# Fitting a Helical Minibinder to Slow-Type Myosin Binding Protein C

A phenylalanine on a β-strand was the landmark of this site on myosin binding protein C, slow type. With a nearby proline it offered a nonpolar patch, bordered by acidic side chains and exposed backbone. An 80-residue minibinder lay against this surface with its first two helices. All structures and binding effects described here were computed, and none was measured.

Target sequence: GSSGSSGTSPPTLLTVDSVTDTTVTMRWRPPDHIGAAGLDGYVLEYCFEGTEDWIVANKDLIDKTKFTITGLPTDAKIFVRVKAVNAAGASEPKYYSQPILVKESGPSSG

Starting binder: SEEERRRLKREADRIYREARRAYYEYKEQGLRSEEFRRLVRRIYRLLVRVFRGEDSPEEAERLLEEARRILEEMRRILAA

Each variant was made from the template, meaning the best design so far, and compared with it.

## The aromatic core

Tyr44Phe, in binder helix 2, was predicted to be strongly deleterious. Both rings rested against target Phe48 and Thr51, so the contacts did not explain the loss. The only chemical difference was the hydroxyl, which may have served a polar role at the edge of the patch. Tyr44 stayed.

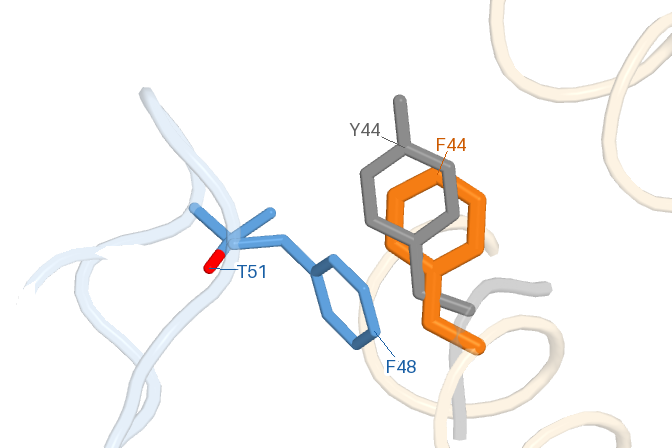
Tyr44Phe beside target Phe48 and Thr51, with the old side chain in gray, the new one in orange and target residues in blue. These views use one predicted model apiece and draw its polar contacts as dashes; the text follows the consensus of the predictions, so the two can differ.

Tyr16Phe, in helix 1, improved predicted binding. The tyrosine had covered target Phe48, Pro73 and Ala76, while the phenylalanine kept only the latter two. Binder Tyr23 also lost its hydrogen bond to the backbone of target Gly50. No new contact accounted for the gain, though a ring without a hydroxyl may have been easier to bury against proline and alanine. This variant became the template.

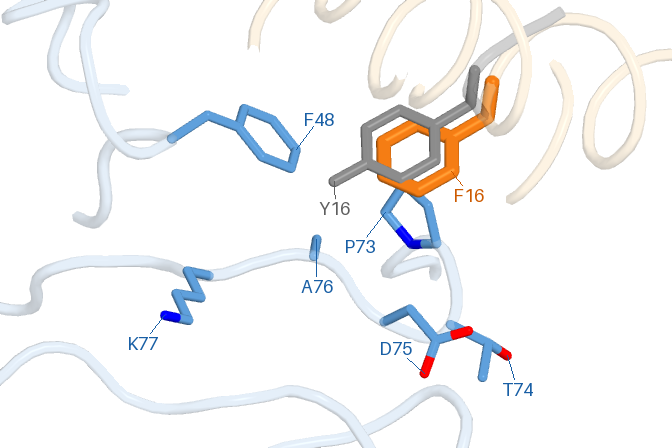
Tyr16Phe with target Phe48 and the stretch from Pro73 to Lys77.

## The arginines facing the acidic border

Arg20Phe, in helix 1, came out far behind in the prediction and was dropped. The arginine had lain against target Asp75, and with phenylalanine the binder could not be placed reliably on the target. A rigid, uncharged ring was probably a poor substitute for a flexible cation beside a carboxylate.

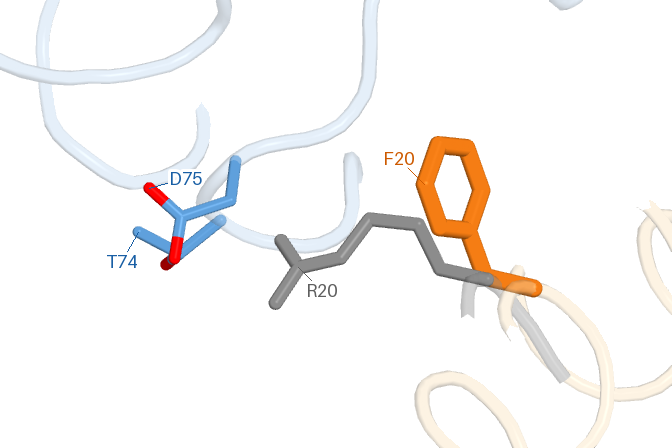
Arg20Phe near target Thr74 and Asp75.

With Arg45Asn, in helix 2, predicted binding was greatly reduced. The arginine had formed a salt bridge with target Asp53, donated a hydrogen bond to the backbone of Trp54 and leaned on Ile55. The variant's position on the target was too uncertain to assign contacts, but asparagine presumably lacked the reach and charge for these tasks. Arg45 was retained.

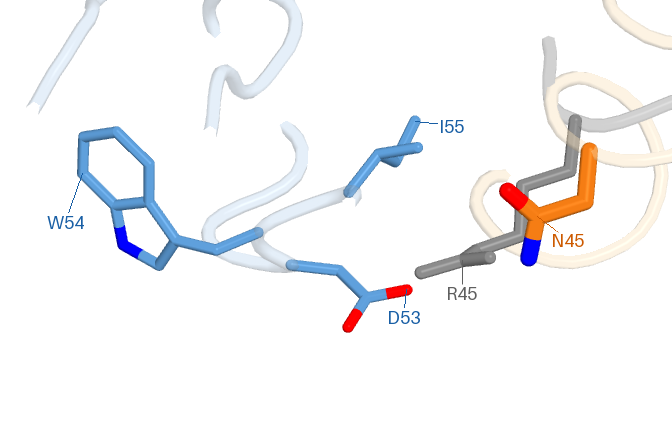
Arg45Asn with target Asp53, Trp54 and Ile55.

## The nonpolar surface around target Pro73 and Phe48

Phe51Pro, near the end of helix 2, was predicted to bind worse and was set aside. The ring had spanned target Gly71 and Pro73, whereas proline reached only Gly71. Having no amide hydrogen, proline may also have disturbed the helix.

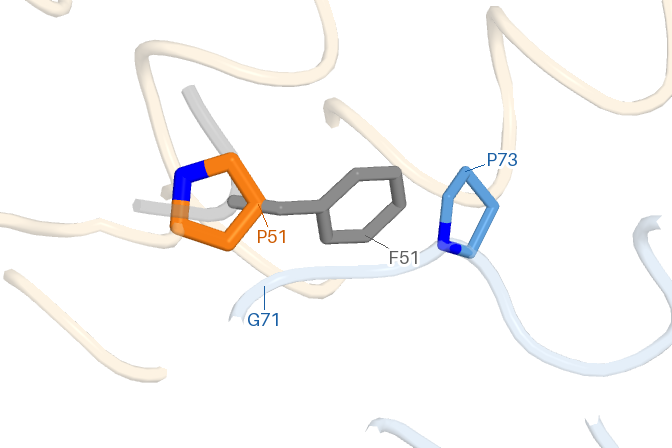
Phe51Pro beside target Gly71 and Pro73.

Phe51Met reduced predicted binding too, so the phenylalanine remained. Methionine suits a helix, yet it likewise met target Gly71 and missed Pro73. This suggested that, on this template, the flat ring's contact with the target proline was useful.

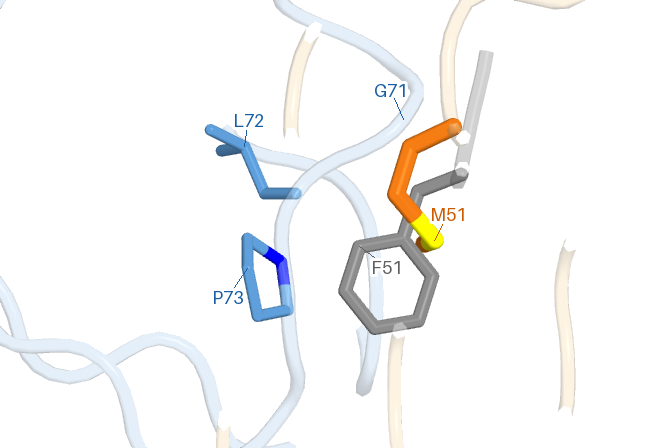
Phe51Met beside target Gly71, Leu72 and Pro73.

Phe16Thr, in helix 1, was predicted to bind far worse. Threonine kept the contact with target Pro73 but gave up Ala76. On helix 2, binder Tyr44 parted from target Thr51, and binder Arg45 lost its hydrogen bond to the backbone of target Trp54. A large ring at position 16 therefore seemed to help seat both helices, and Phe16 was kept.

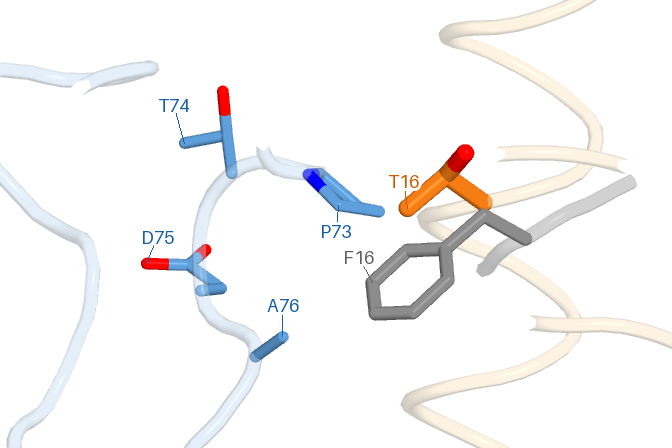
Phe16Thr with target Pro73, Thr74, Asp75 and Ala76.

Val48Gln, in helix 2, came out behind in the prediction and was not adopted. Both side chains touched target Phe48. The cost probably lay in the nature of that contact, since a longer, polar amide had replaced a compact hydrocarbon against an aromatic ring.

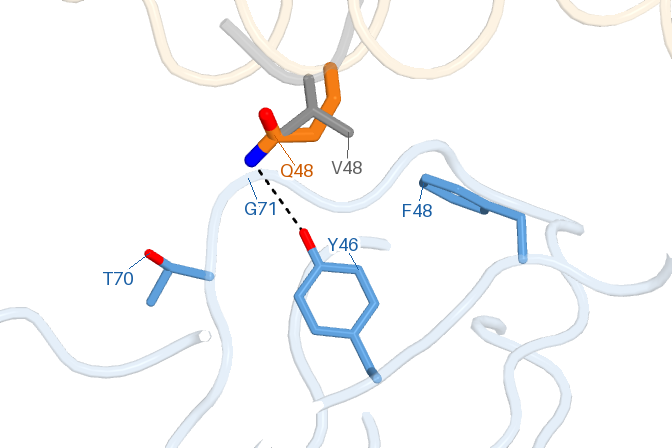
Val48Gln among target Tyr46, Phe48, Thr70 and Gly71.

## The rim and the outer helix

Asp13Gln, in helix 1, was predicted to be beneficial. The aspartate had made no lasting contact, but glutamine lay against target Thr74 and hydrogen-bonded to its backbone. The extra methylene probably brought the amide within reach, and removing a negative charge near target Asp75 may also have helped. The template now carried Tyr16Phe + Asp13Gln.

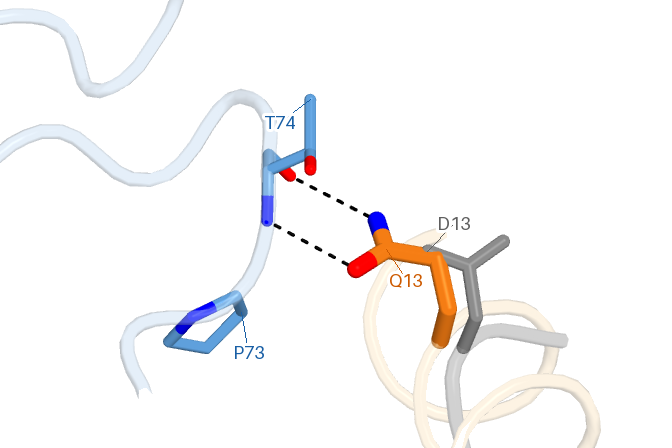
Asp13Gln beside target Pro73 and Thr74.

Glu65Arg, in helix 3, left predicted binding essentially unchanged. Neither side chain engaged the target consistently, which likely explained why even a charge reversal mattered so little. The change was not carried forward.

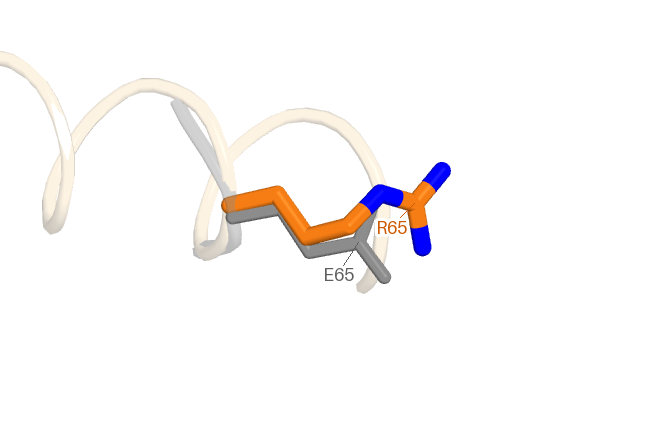
Glu65Arg, with no target residue near enough to be drawn.

Tyr23His, in helix 1, was predicted to be neutral. The tyrosine had only grazed target Glu49 and Gly50, and histidine settled against Gly50. Either ring apparently sufficed for this light contact with the loop, and the template kept Tyr23.

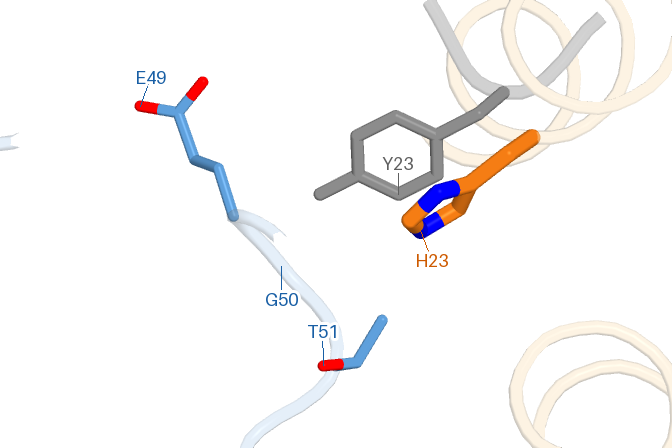
Tyr23His near target Glu49, Gly50 and Thr51.

Phe51Met, now made on the template containing Gln13, came out about level in the prediction. Methionine again touched target Gly71 without reaching Pro73, and binder Arg52 lost its hydrogen bond to the backbone of target Val56. This time, however, binder Gln13 gained a contact with Pro73. It may have covered for the missing ring, which would explain why a previously deleterious change was tolerated. With nothing gained overall, Phe51 stayed.

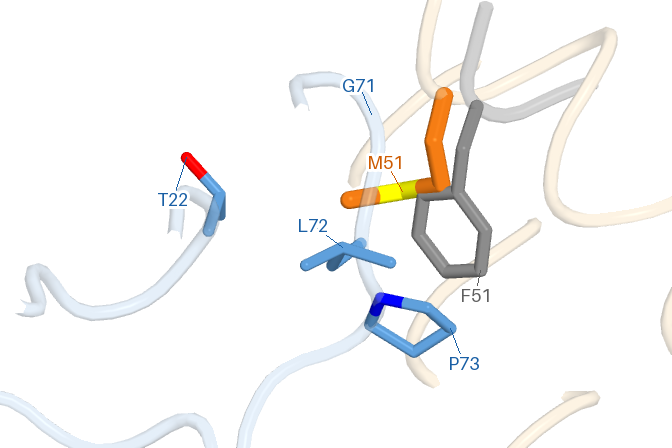
Phe51Met with target Thr22, Gly71, Leu72 and Pro73.

## The target loop from Glu49 to Thr51

Val40Leu, in helix 2, was predicted to bind better. Valine had scarcely reached target Thr51, while leucine, one carbon longer, rested against it. Closing that gap was a plausible source of the gain, as was leucine's greater preference for helices. Leu40 joined Gln13 and Phe16 in the template.

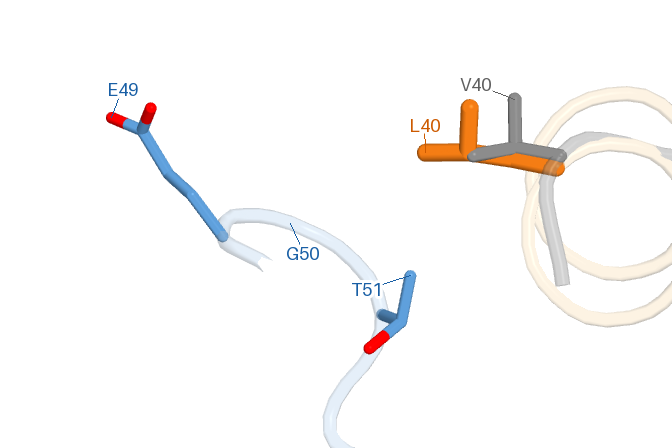
Val40Leu beside target Glu49, Gly50 and Thr51.

After Tyr24Lys, in helix 1, predicted binding was about the same. The tyrosine had lain along target Glu49 and hydrogen-bonded to it, whereas lysine found no steady partner despite its complementary charge. The tyrosine's contacts thus appeared to contribute little, perhaps because water competed for the carboxylate. The template was left as it was.

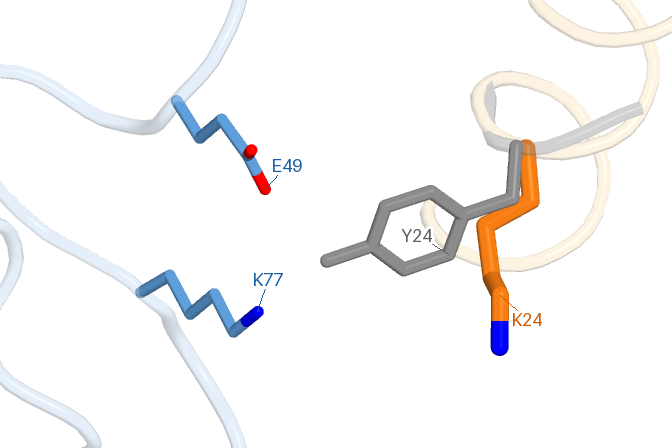
Tyr24Lys near target Glu49 and Lys77.

## The target strand bearing Tyr46 and Phe48

Val48Thr, in helix 2, was neutral in the prediction and was not kept. Valine had sat against target Phe48, while threonine only brushed Tyr46, Phe48 and Ile55. Threonine shares valine's branched shape and approximate size, so it probably filled the space well enough despite its hydroxyl.

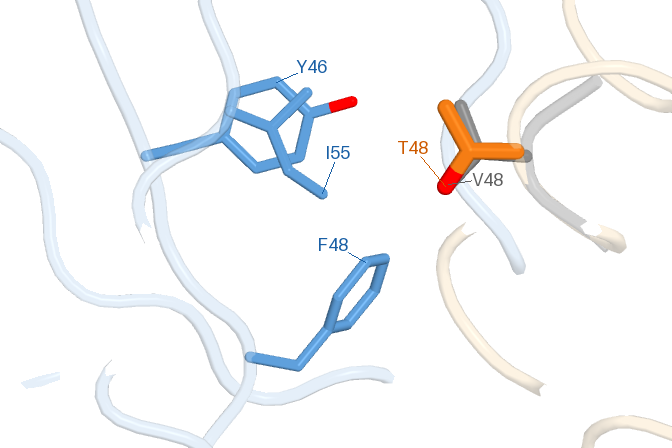
Val48Thr among target Tyr46, Phe48 and Ile55.

Val48Ala was predicted to be deleterious, and valine remained. The steady contact with target Phe48 gave way to glancing ones with Tyr46, Phe48 and Gly71. Taken with glutamine and threonine, alanine suggested that size and shape mattered more here than polarity alone.

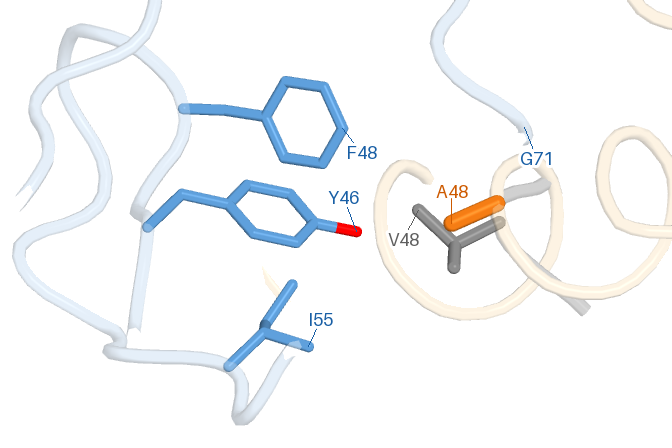
Val48Ala among target Tyr46, Phe48, Ile55 and Gly71.

## The whole interface

The best design was Asp13Gln + Tyr16Phe + Val40Leu. It was predicted to bind far better than the starting binder, and its interface was modelled with confidence.

Final binder: SEEERRRLKREAQRIFREARRAYYEYKEQGLRSEEFRRLLRRIYRLLVRVFRGEDSPEEAERLLEEARRILEEMRRILAA

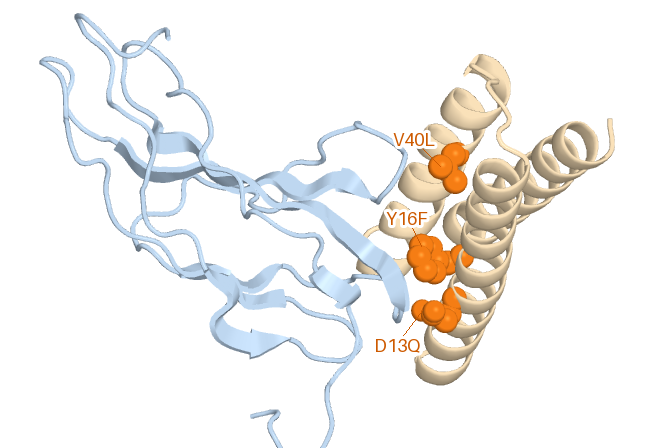
The final complex, with the target in pale blue, the binder in pale orange and the side chains from Asp13Gln + Tyr16Phe + Val40Leu as orange spheres.

The predictions favored a binder that covered target Phe48 and Pro73 with rings: phenylalanine at position 16, tyrosine with its hydroxyl at 44, and phenylalanine at 51, where methionine was tolerated only once Gln13 was present. A small branched residue suited position 48, and leucine at 40 supplied the reach to target Thr51.

Around this core, they favored long polar side chains, with binder Arg45 at target Asp53 and Trp54, binder Arg20 near target Asp75, and binder Gln13 at the backbone of target Thr74. Binder Arg17, Lys27 and Glu54 formed modelled salt bridges with target Asp75, Glu49 and Lys59, respectively, but their importance was untested. Positions 23, 24 and 65 accepted the changes tried. The changes to avoid, by prediction, were shrinking the ring at 16, removing the hydroxyl at 44, trading arginine at 20 or 45 for an uncharged residue, placing proline at 51, and making residue 48 either tiny or long and polar.